# Side-chain swaps in a minibinder against a Myxococcota acyl-CoA thioesterase

The target was an acyl-CoA thioesterase from Myxococcota.

Target sequence: MSQPYRFDLQRLRQLEIAPGAFRVKRAVRFHDIDAAGIVYFARVLDYAHDTYCQYLESVGHGLPQVLSDGEWAAPIGHVEVDYFAPLLFGDELELVIARAHLDGSRLTLAHLVRCKDKVRCVVQTTHVFVGRADFRPIAIPPSLLEALQQLPRG

Starting minibinder: MNYFSFEEVVKMVKQIEERLKENGLSEDDLFRKVQHDGKATLYFPNGSRVEIEQKDDPNRFVISFFR

Predicted complex (target, then binder):
Amino acid sequence: MSQPYRFDLQRLRQLEIAPGAFRVKRAVRFHDIDAAGIVYFARVLDYAHDTYCQYLESVGHGLPQVLSDGEWAAPIGHVEVDYFAPLLFGDELELVIARAHLDGSRLTLAHLVRCKDKVRCVVQTTHVFVGRADFRPIAIPPSLLEALQQLPRG
Amino acid sequence: MNYFSFEEVVKMVKQIEERLKENGLSEDDLFRKVQHDGKATLYFPNGSRVEIEQKDDPNRFVISFFR
């Protein structure tokens, strides 16, 4: 299995957010923090997952539809999380799907977690599209591919 | 097959969180161990594992999920 695609972290941290990026605002909740008021590590993955689900819904491929009558799945083959600064209770976050890399059956997304115009962490996920029956790699479905191609690339 | 759903990835990290709490450890304790050792590996009953690695930047950590 080839290595997952990896975006340049320094460029992602300094990135001016393109108009085609998918953005969701989110407040840090009390359930998300430890006793010192710092967001638990796992909650960052929750944030990215919620944003990914909202993106799919926005382009007509929401999870309820995919799970009920879809012929494909897009499980994760790789995840990287890069922290630069803590997230605190009361922070107002912007979750951004800032970049997509498309390669056959593989989709790598760069998620930015931003607060006060600074990138606090980056989540990179590599999804592999597979057929549900045999879990073998397939081409990204054409209608979803068309939507993904509108995300910033590179 | 070495794939996870996104939900499985989130669940595994939450289980790490629970294991730390059960042993009286914080996430900071885990990251300090990774900083000291360069890497930590956490195994799950189903044979899956999570690897946490410190990269070149002292504050950068990369988490990888394996079956």

All structures and effects described here were computed, and none was confirmed by experiment.

## R60H/V62T

R60H/V62T gave a large predicted gain in binding. In a binder loop, R60 had formed salt bridges with the target's E80 and D82 and touched L9, while V62, on strand 3, had rested against E80. Both replacements hydrogen-bonded to D82, and H60 also lay against the target's F84. The binder's F61 and I63 gained backbone hydrogen bonds to the target's Y83 and V81, respectively, suggesting that closer strand pairing outweighed the lost salt bridges. This candidate became the incumbent, the design on which further swaps were made.

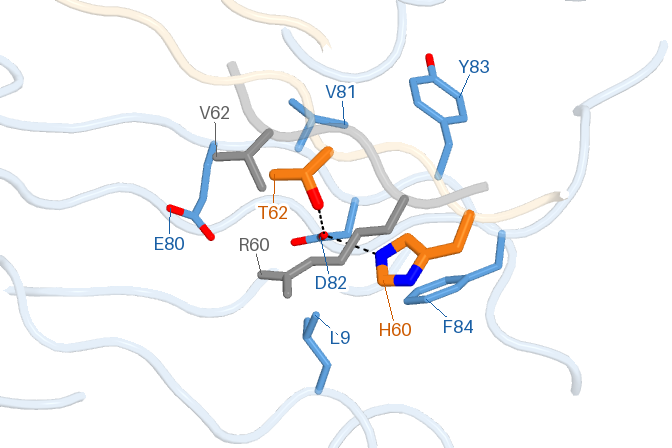
R60H/V62T, with old side chains in gray, new ones in orange and target residues, including E80, D82 and F84, in blue. Here and below, any dashes link polar atoms that lie close in one sampled model; some don't hold up in repeat predictions, and the text doesn't count them.

## V9L/F65E

V9L/F65E was strongly disfavored by the calculation. V9, on binder helix 1, had only grazed the target, whereas F65, on strand 3, had covered the target's L45 and V79. The candidate could not be placed with confidence, so its contacts were unknown. A carboxylate on that hydrophobic patch was a plausible cause, though L9 in the binder may have contributed. The incumbent stayed.

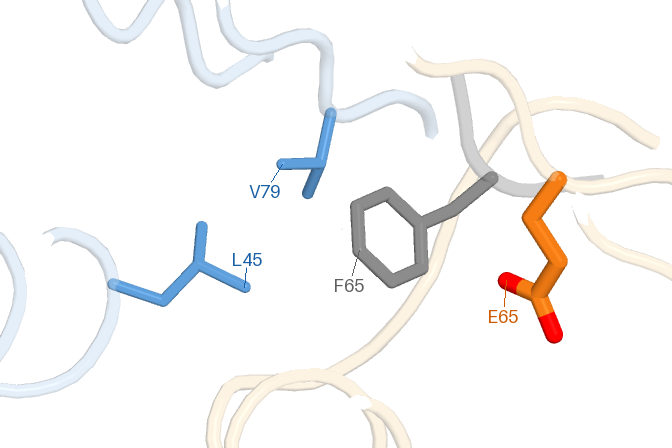
F65E laid onto the earlier design's pose, beside the target's L45 and V79.

## F6H/S64R

F6H/S64R was predicted to improve binding. On helix 1, F6 had contacted the target's H49 and I76; histidine kept H49, reached L45 and hydrogen-bonded to D46. On strand 3, S64 had made little contact, whereas arginine formed a salt bridge with the target's E80, despite lying near the target's positive R6. Both swaps supplied partners for acidic groups, either could have driven the gain, and both were carried forward.

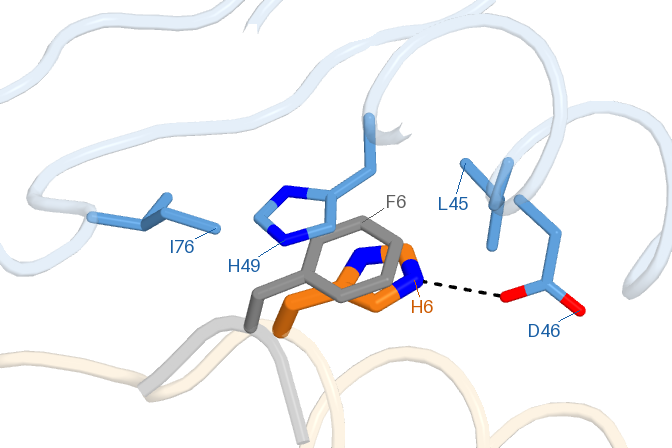
F6H with the target's L45, D46, H49 and I76.

## E27Q/D57E

Predicted binding improved with E27Q/D57E. E27, on helix 2, had hydrogen-bonded to the backbone of the target's F41. Glutamine kept that bond, added bonds to D34 and the backbone of I38 and V39, and lay against Y40. An amide can donate as well as accept hydrogen bonds, which probably suited this target loop. Meanwhile, the binder's loop residue D57 had lacked a steady partner, and the longer glutamate reached the target's R13 to form a salt bridge. Both swaps joined the incumbent.

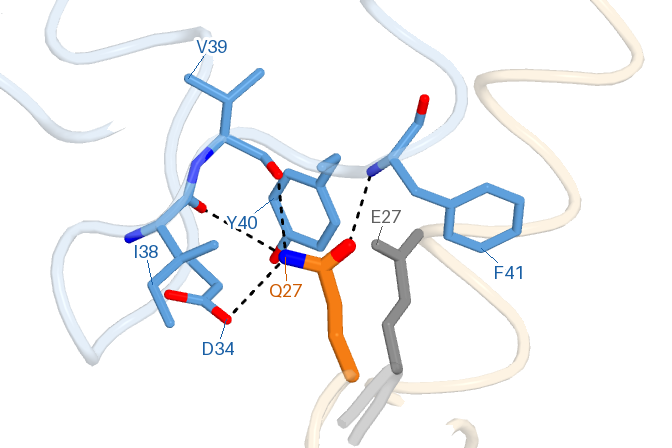
E27Q with the target's D34, I38, V39, Y40 and F41.

## Y3H/F4Y

Y3H/F4Y produced a predicted loss and was dropped. In the binder's N-terminal loop, histidine touched the target's P75 and V128 as Y3 had. Y4 kept the backbone hydrogen bond from F4 to the target's I76 and added packing there. Both swaps brought more polar side chains near a hydrophobic surface, but the contacts did not explain the loss.

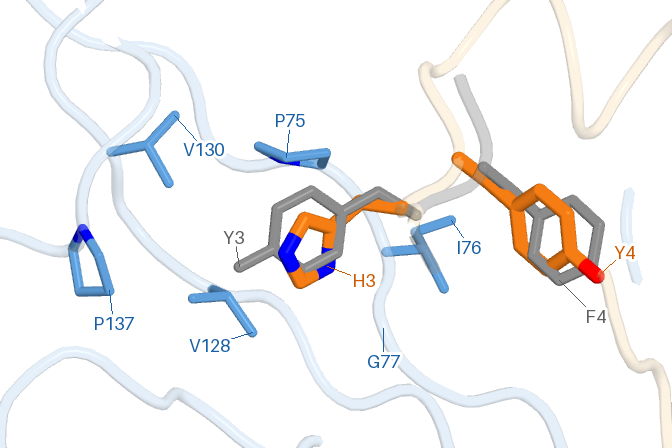
Y3H/F4Y near the target's P75, I76 and V128.

## Y3I/F31I

The calculation disfavored Y3I/F31I. Isoleucine at binder position 3 kept the target's P75 but lost V128. On helix 2, F31 had leaned on the target's F41, whereas I31 found no lasting contact. The shorter, branched side chains apparently lacked the reach of the rings, and neither was kept.

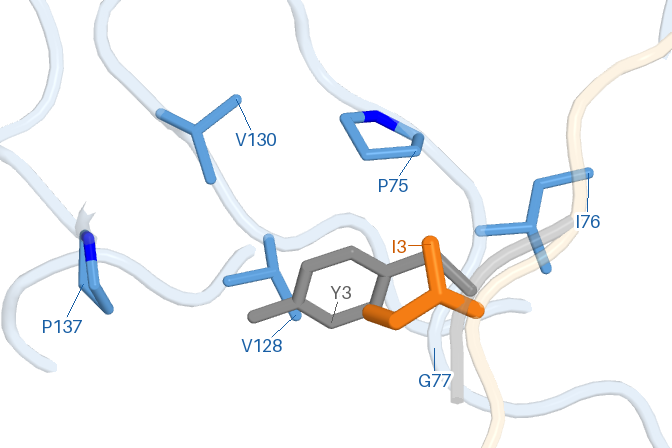
Y3I near the target's P75, V128 and V130.

## V13I/F65N

V13I/F65N led to a large predicted loss. On helix 1, isoleucine added the target's L45 to the A42 contact made by V13. N65 still hydrogen-bonded to the backbone of the target's V79, but gave up the packing of F65 against L45 and V79. As with F65E, a polar side chain on this patch was the likelier culprit, although it was not tested alone. The incumbent remained.

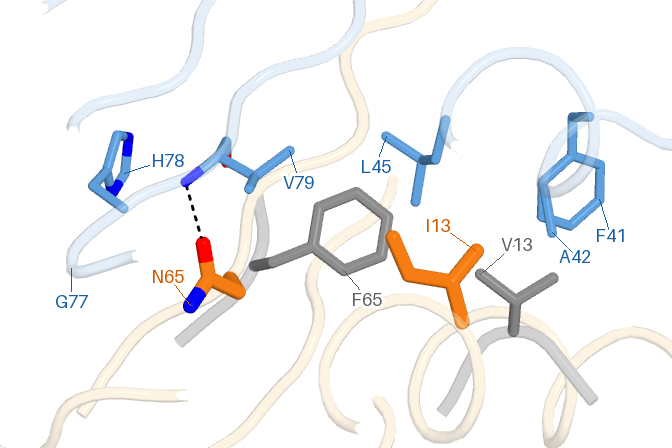
V13I/F65N, with the old binder laid onto the new pose, near the target's A42, L45 and V79.

## E17D/F31M

With E17D/F31M, predicted binding was reduced. E17, on helix 1, had touched the target's Y40 and formed a salt bridge with R43; aspartate, one carbon shorter, kept only Y40. M31 still met the target's F41, but the binder's Q27 lost its bonds to the I38 and V39 backbone. Either polar loss could have mattered, and both swaps were discarded.

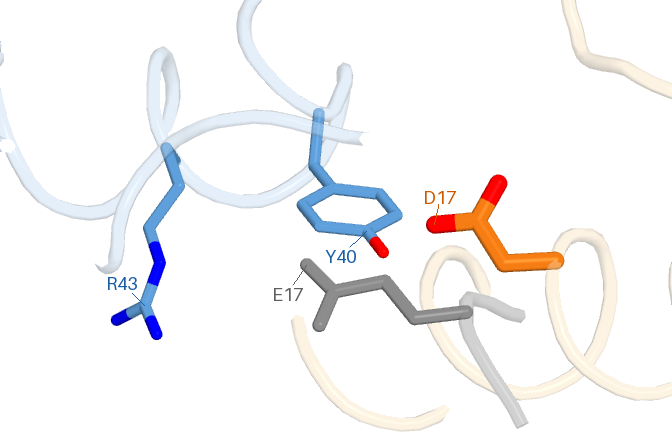
E17D with the target's Y40 and R43.

## E57I/F61T

E57I/F61T was predicted to impair binding. Isoleucine could not replace the salt bridge from E57 to the target's R13 and made no steady contact. On strand 3, T61 preserved the backbone bond from F61 to the target's Y83. The missing charge pair was the most visible explanation, though removing the ring might also have affected the binder's fold. Neither swap was retained.

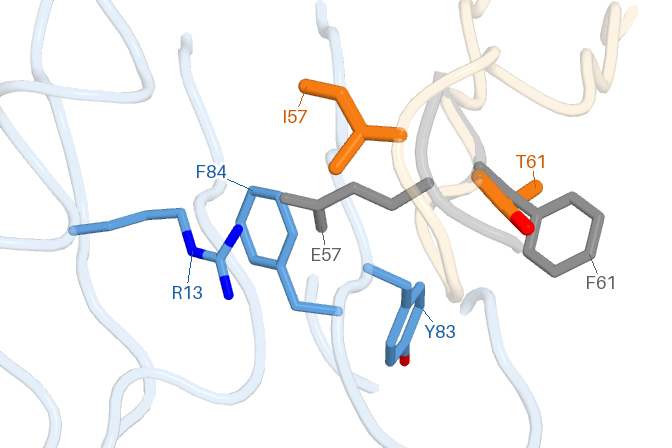
E57I/F61T with the target's R13, Y83 and F84.

## F4L/E57M

F4L/E57M also registered a predicted loss, leaving the incumbent in place. L4 maintained the backbone bond to the target's I76, while the uncharged M57 merely brushed the target's R13. Together with the previous candidate, this suggested that binder position 57 benefited from charge as well as length.

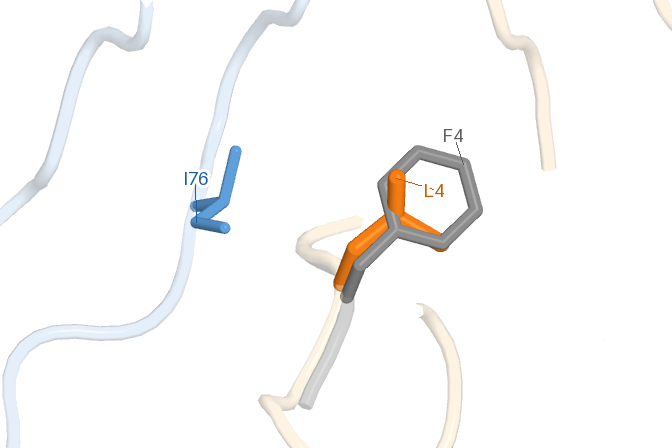
F4L beside the target's I76.

## F4Y/V13I

F4Y/V13I was disfavored by the calculation and set aside. Y4 again added packing to its backbone bond with the target's I76, and I13 touched the target's R43 as well as A42. These extra contacts did not account for the loss. Each swap had appeared in an earlier disfavored pair, but neither was isolated.

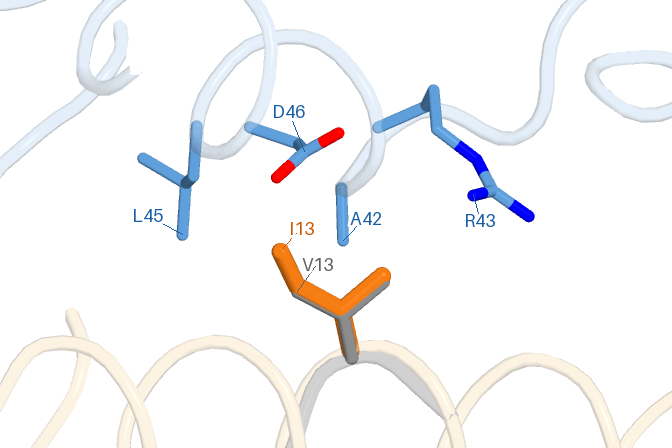
V13I near the target's A42, R43, L45 and D46.

## Y3L/F65H

Y3L/F65H sharply reduced predicted binding and was rejected. L3 retained the tyrosine's contacts with the target's P75 and V128 and added F135. H65 kept the backbone bond to the target's V79 but lost the packing on L45 and V79. A polar ring thus seemed a poor substitute for phenylalanine on this patch.

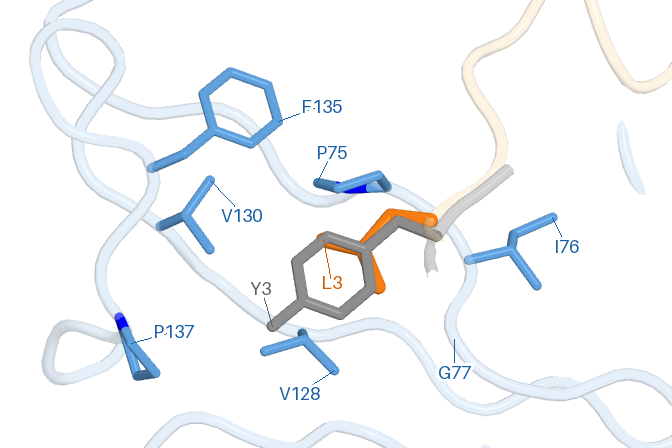
Y3L with the target's P75, V128 and F135.

## H60L/T62G

A large predicted loss followed H60L/T62G. L60 still lay against the target's D82 and F84 but could not hydrogen-bond to D82, and G62 gave up the threonine's bond and packing. The binder's R64 also lost its salt bridge with the target's E80. Stripping polar partners from this acidic strand probably hurt, and glycine may have loosened the binder's own strand. The incumbent was retained.

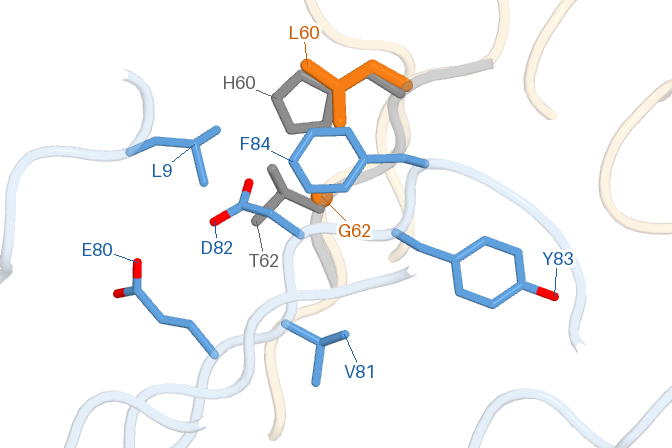
H60L/T62G with the target's E80, D82 and F84.

## V10M/V13G

V10M/V13G was favored by the calculation. On helix 1, V10 had scarcely reached the target's D46, whereas the long, flexible methionine spread across R43, L45 and D46. G13 relinquished most of the valine's contact with the target's A42, and the binder's H6 switched its hydrogen bond from H49 back to D46. Less bulk at position 13 may have let methionine settle against the target helix, but their roles were not separated. This candidate became the incumbent.

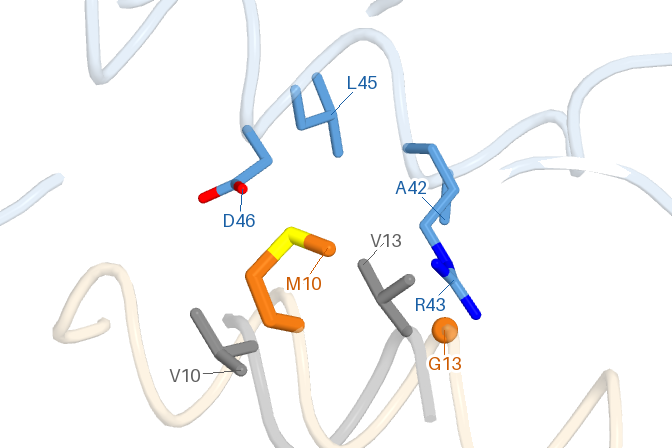
V10M/V13G with the target's A42, R43, L45 and D46.

## F4M/I16V

Predicted binding was essentially unchanged by F4M/I16V. M4 kept the backbone bond to the target's I76 and added packing, while V16, on helix 1, touched the target's F41 as isoleucine had. The binder's F65 lost its backbone bond to the target's V79 but gained contact with A42. These shifts may have balanced out, and the swaps were not adopted.

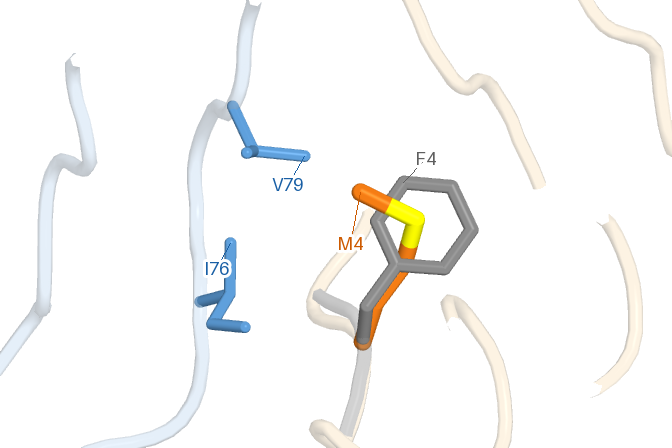
F4M near the target's I76 and V79.

## Y3L/F4M

Y3L/F4M made no appreciable difference to predicted binding, so the incumbent stood. L3 kept the target's P75 and V128 and exchanged V130 for F135, while M4 preserved the backbone bond to I76. Neither position appeared to require an aromatic ring. This tolerance of Y3L, albeit in a later incumbent, pointed to F65H as the main cause of that pair's loss.

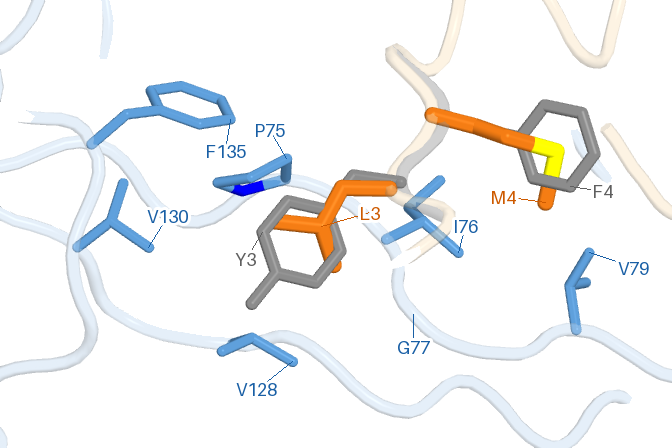
Y3L/F4M near the target's P75, I76, V128 and F135.

## Y3L/S5T

The calculation was indifferent to Y3L/S5T. L3 again held the target's P75 and V128 without V130, and T5, like serine, only skimmed the target's I76. The binder's M1 picked up the target's P137. Leucine seemed to cover enough of this hydrophobic surface, but neither swap was carried forward.

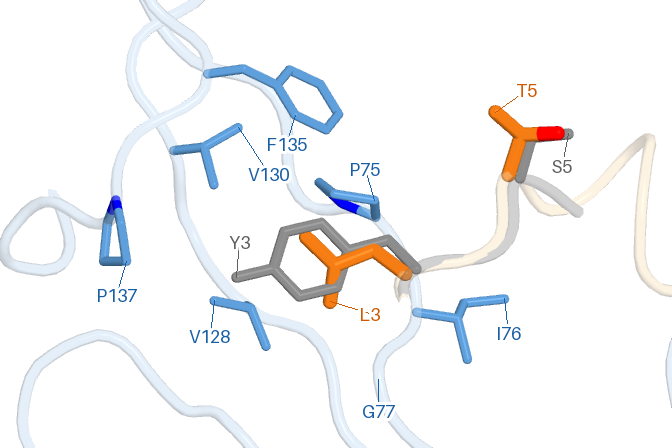
Y3L/S5T near the target's P75, I76, V128 and P137.

## N59L/F65L

N59L/F65L left predicted binding about level, and the incumbent was kept. Binder loop position 59 remained at the fringe of the target's Y83 and F84. Unlike asparagine or histidine, L65 preserved the packing on the target's L45 and V79 along with the backbone bond. Hydrophobic character therefore seemed more important here than aromaticity.

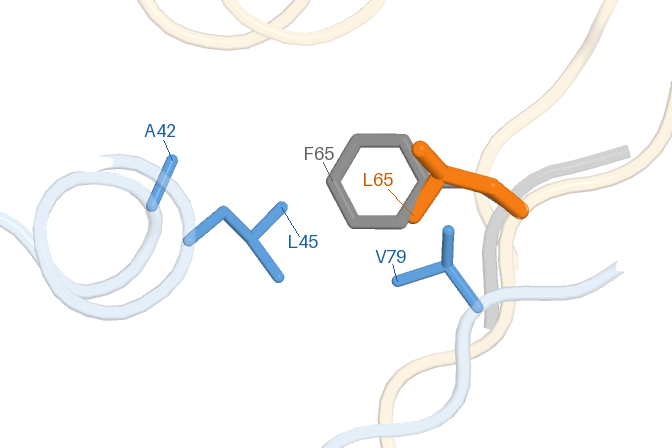
F65L with the target's A42, L45 and V79.

## Q27F/R64Y

Q27F/R64Y was predicted to impair binding severely. F27 rested on the target's F41 but forfeited the glutamine's hydrogen bonds to D34 and the backbone of I38, V39 and F41. Y64 touched the target's E80 without the arginine's salt bridge. Ring packing appeared to be poor compensation for these polar interactions, and both swaps were dropped.

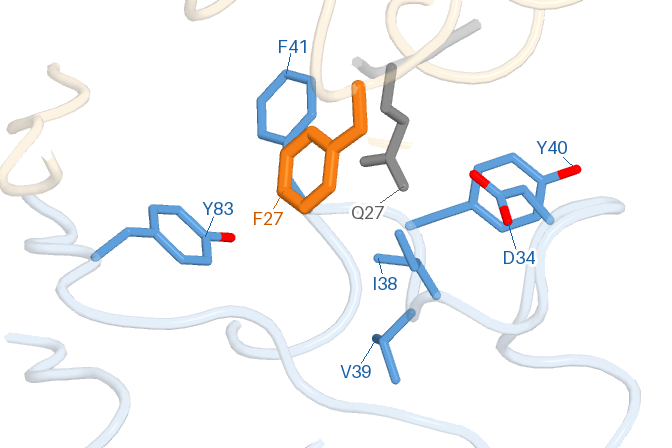
Q27F with the target's D34, I38, V39, Y40 and F41.

## Final design

The best design overall carried F6H/V10M/V13G/E27Q/D57E/R60H/V62T/S64R. Its interface was confidently modelled, and its predicted binding was far better than that of the starting minibinder.

Final sequence: MNYFSHEEVMKMGKQIEERLKENGLSQDDLFRKVQHDGKATLYFPNGSRVEIEQKDEPNHFTIRFFR

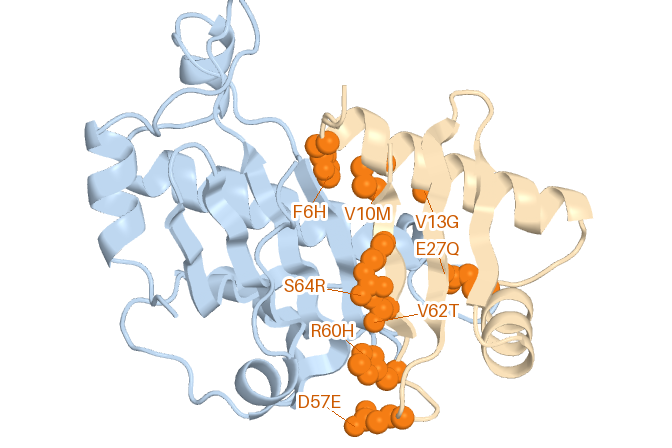
The final complex, with the target in pale blue, the binder in pale orange and side chains that differ from the start as orange spheres.

## What the predictions favored

The predictions favored a binder strand paired through F61, I63 and F65 with the target's Y83, V81 and V79. Along it, they preferred hydrogen-bonding H60 and T62 at the target's D82, a positive R64 at E80, and a hydrophobic phenylalanine or leucine at position 65 over L45 and V79.

Elsewhere, the favored design placed the Q27 amide against the target's D34 and I38–F41 loop, with F31 and I16 on the target's F41. Glutamates at binder positions 17 and 57 reached the target's R43 and R13, respectively. Facing the target helix around D46, H6 and a long M10 paired with a minimal G13 were favored. Tyrosine or leucine at binder position 3 covered the target's P75 and V128, while position 4 contributed mainly a backbone bond to I76.

Because swaps came in pairs, individual roles remained inferences. With that caveat, the predictions argued against polar or charged side chains at binder position 65, shortening E17, neutralizing E57, isoleucine at position 13, and replacing the polar residues at 27, 60, 62 and 64 with aromatic or nonpolar ones.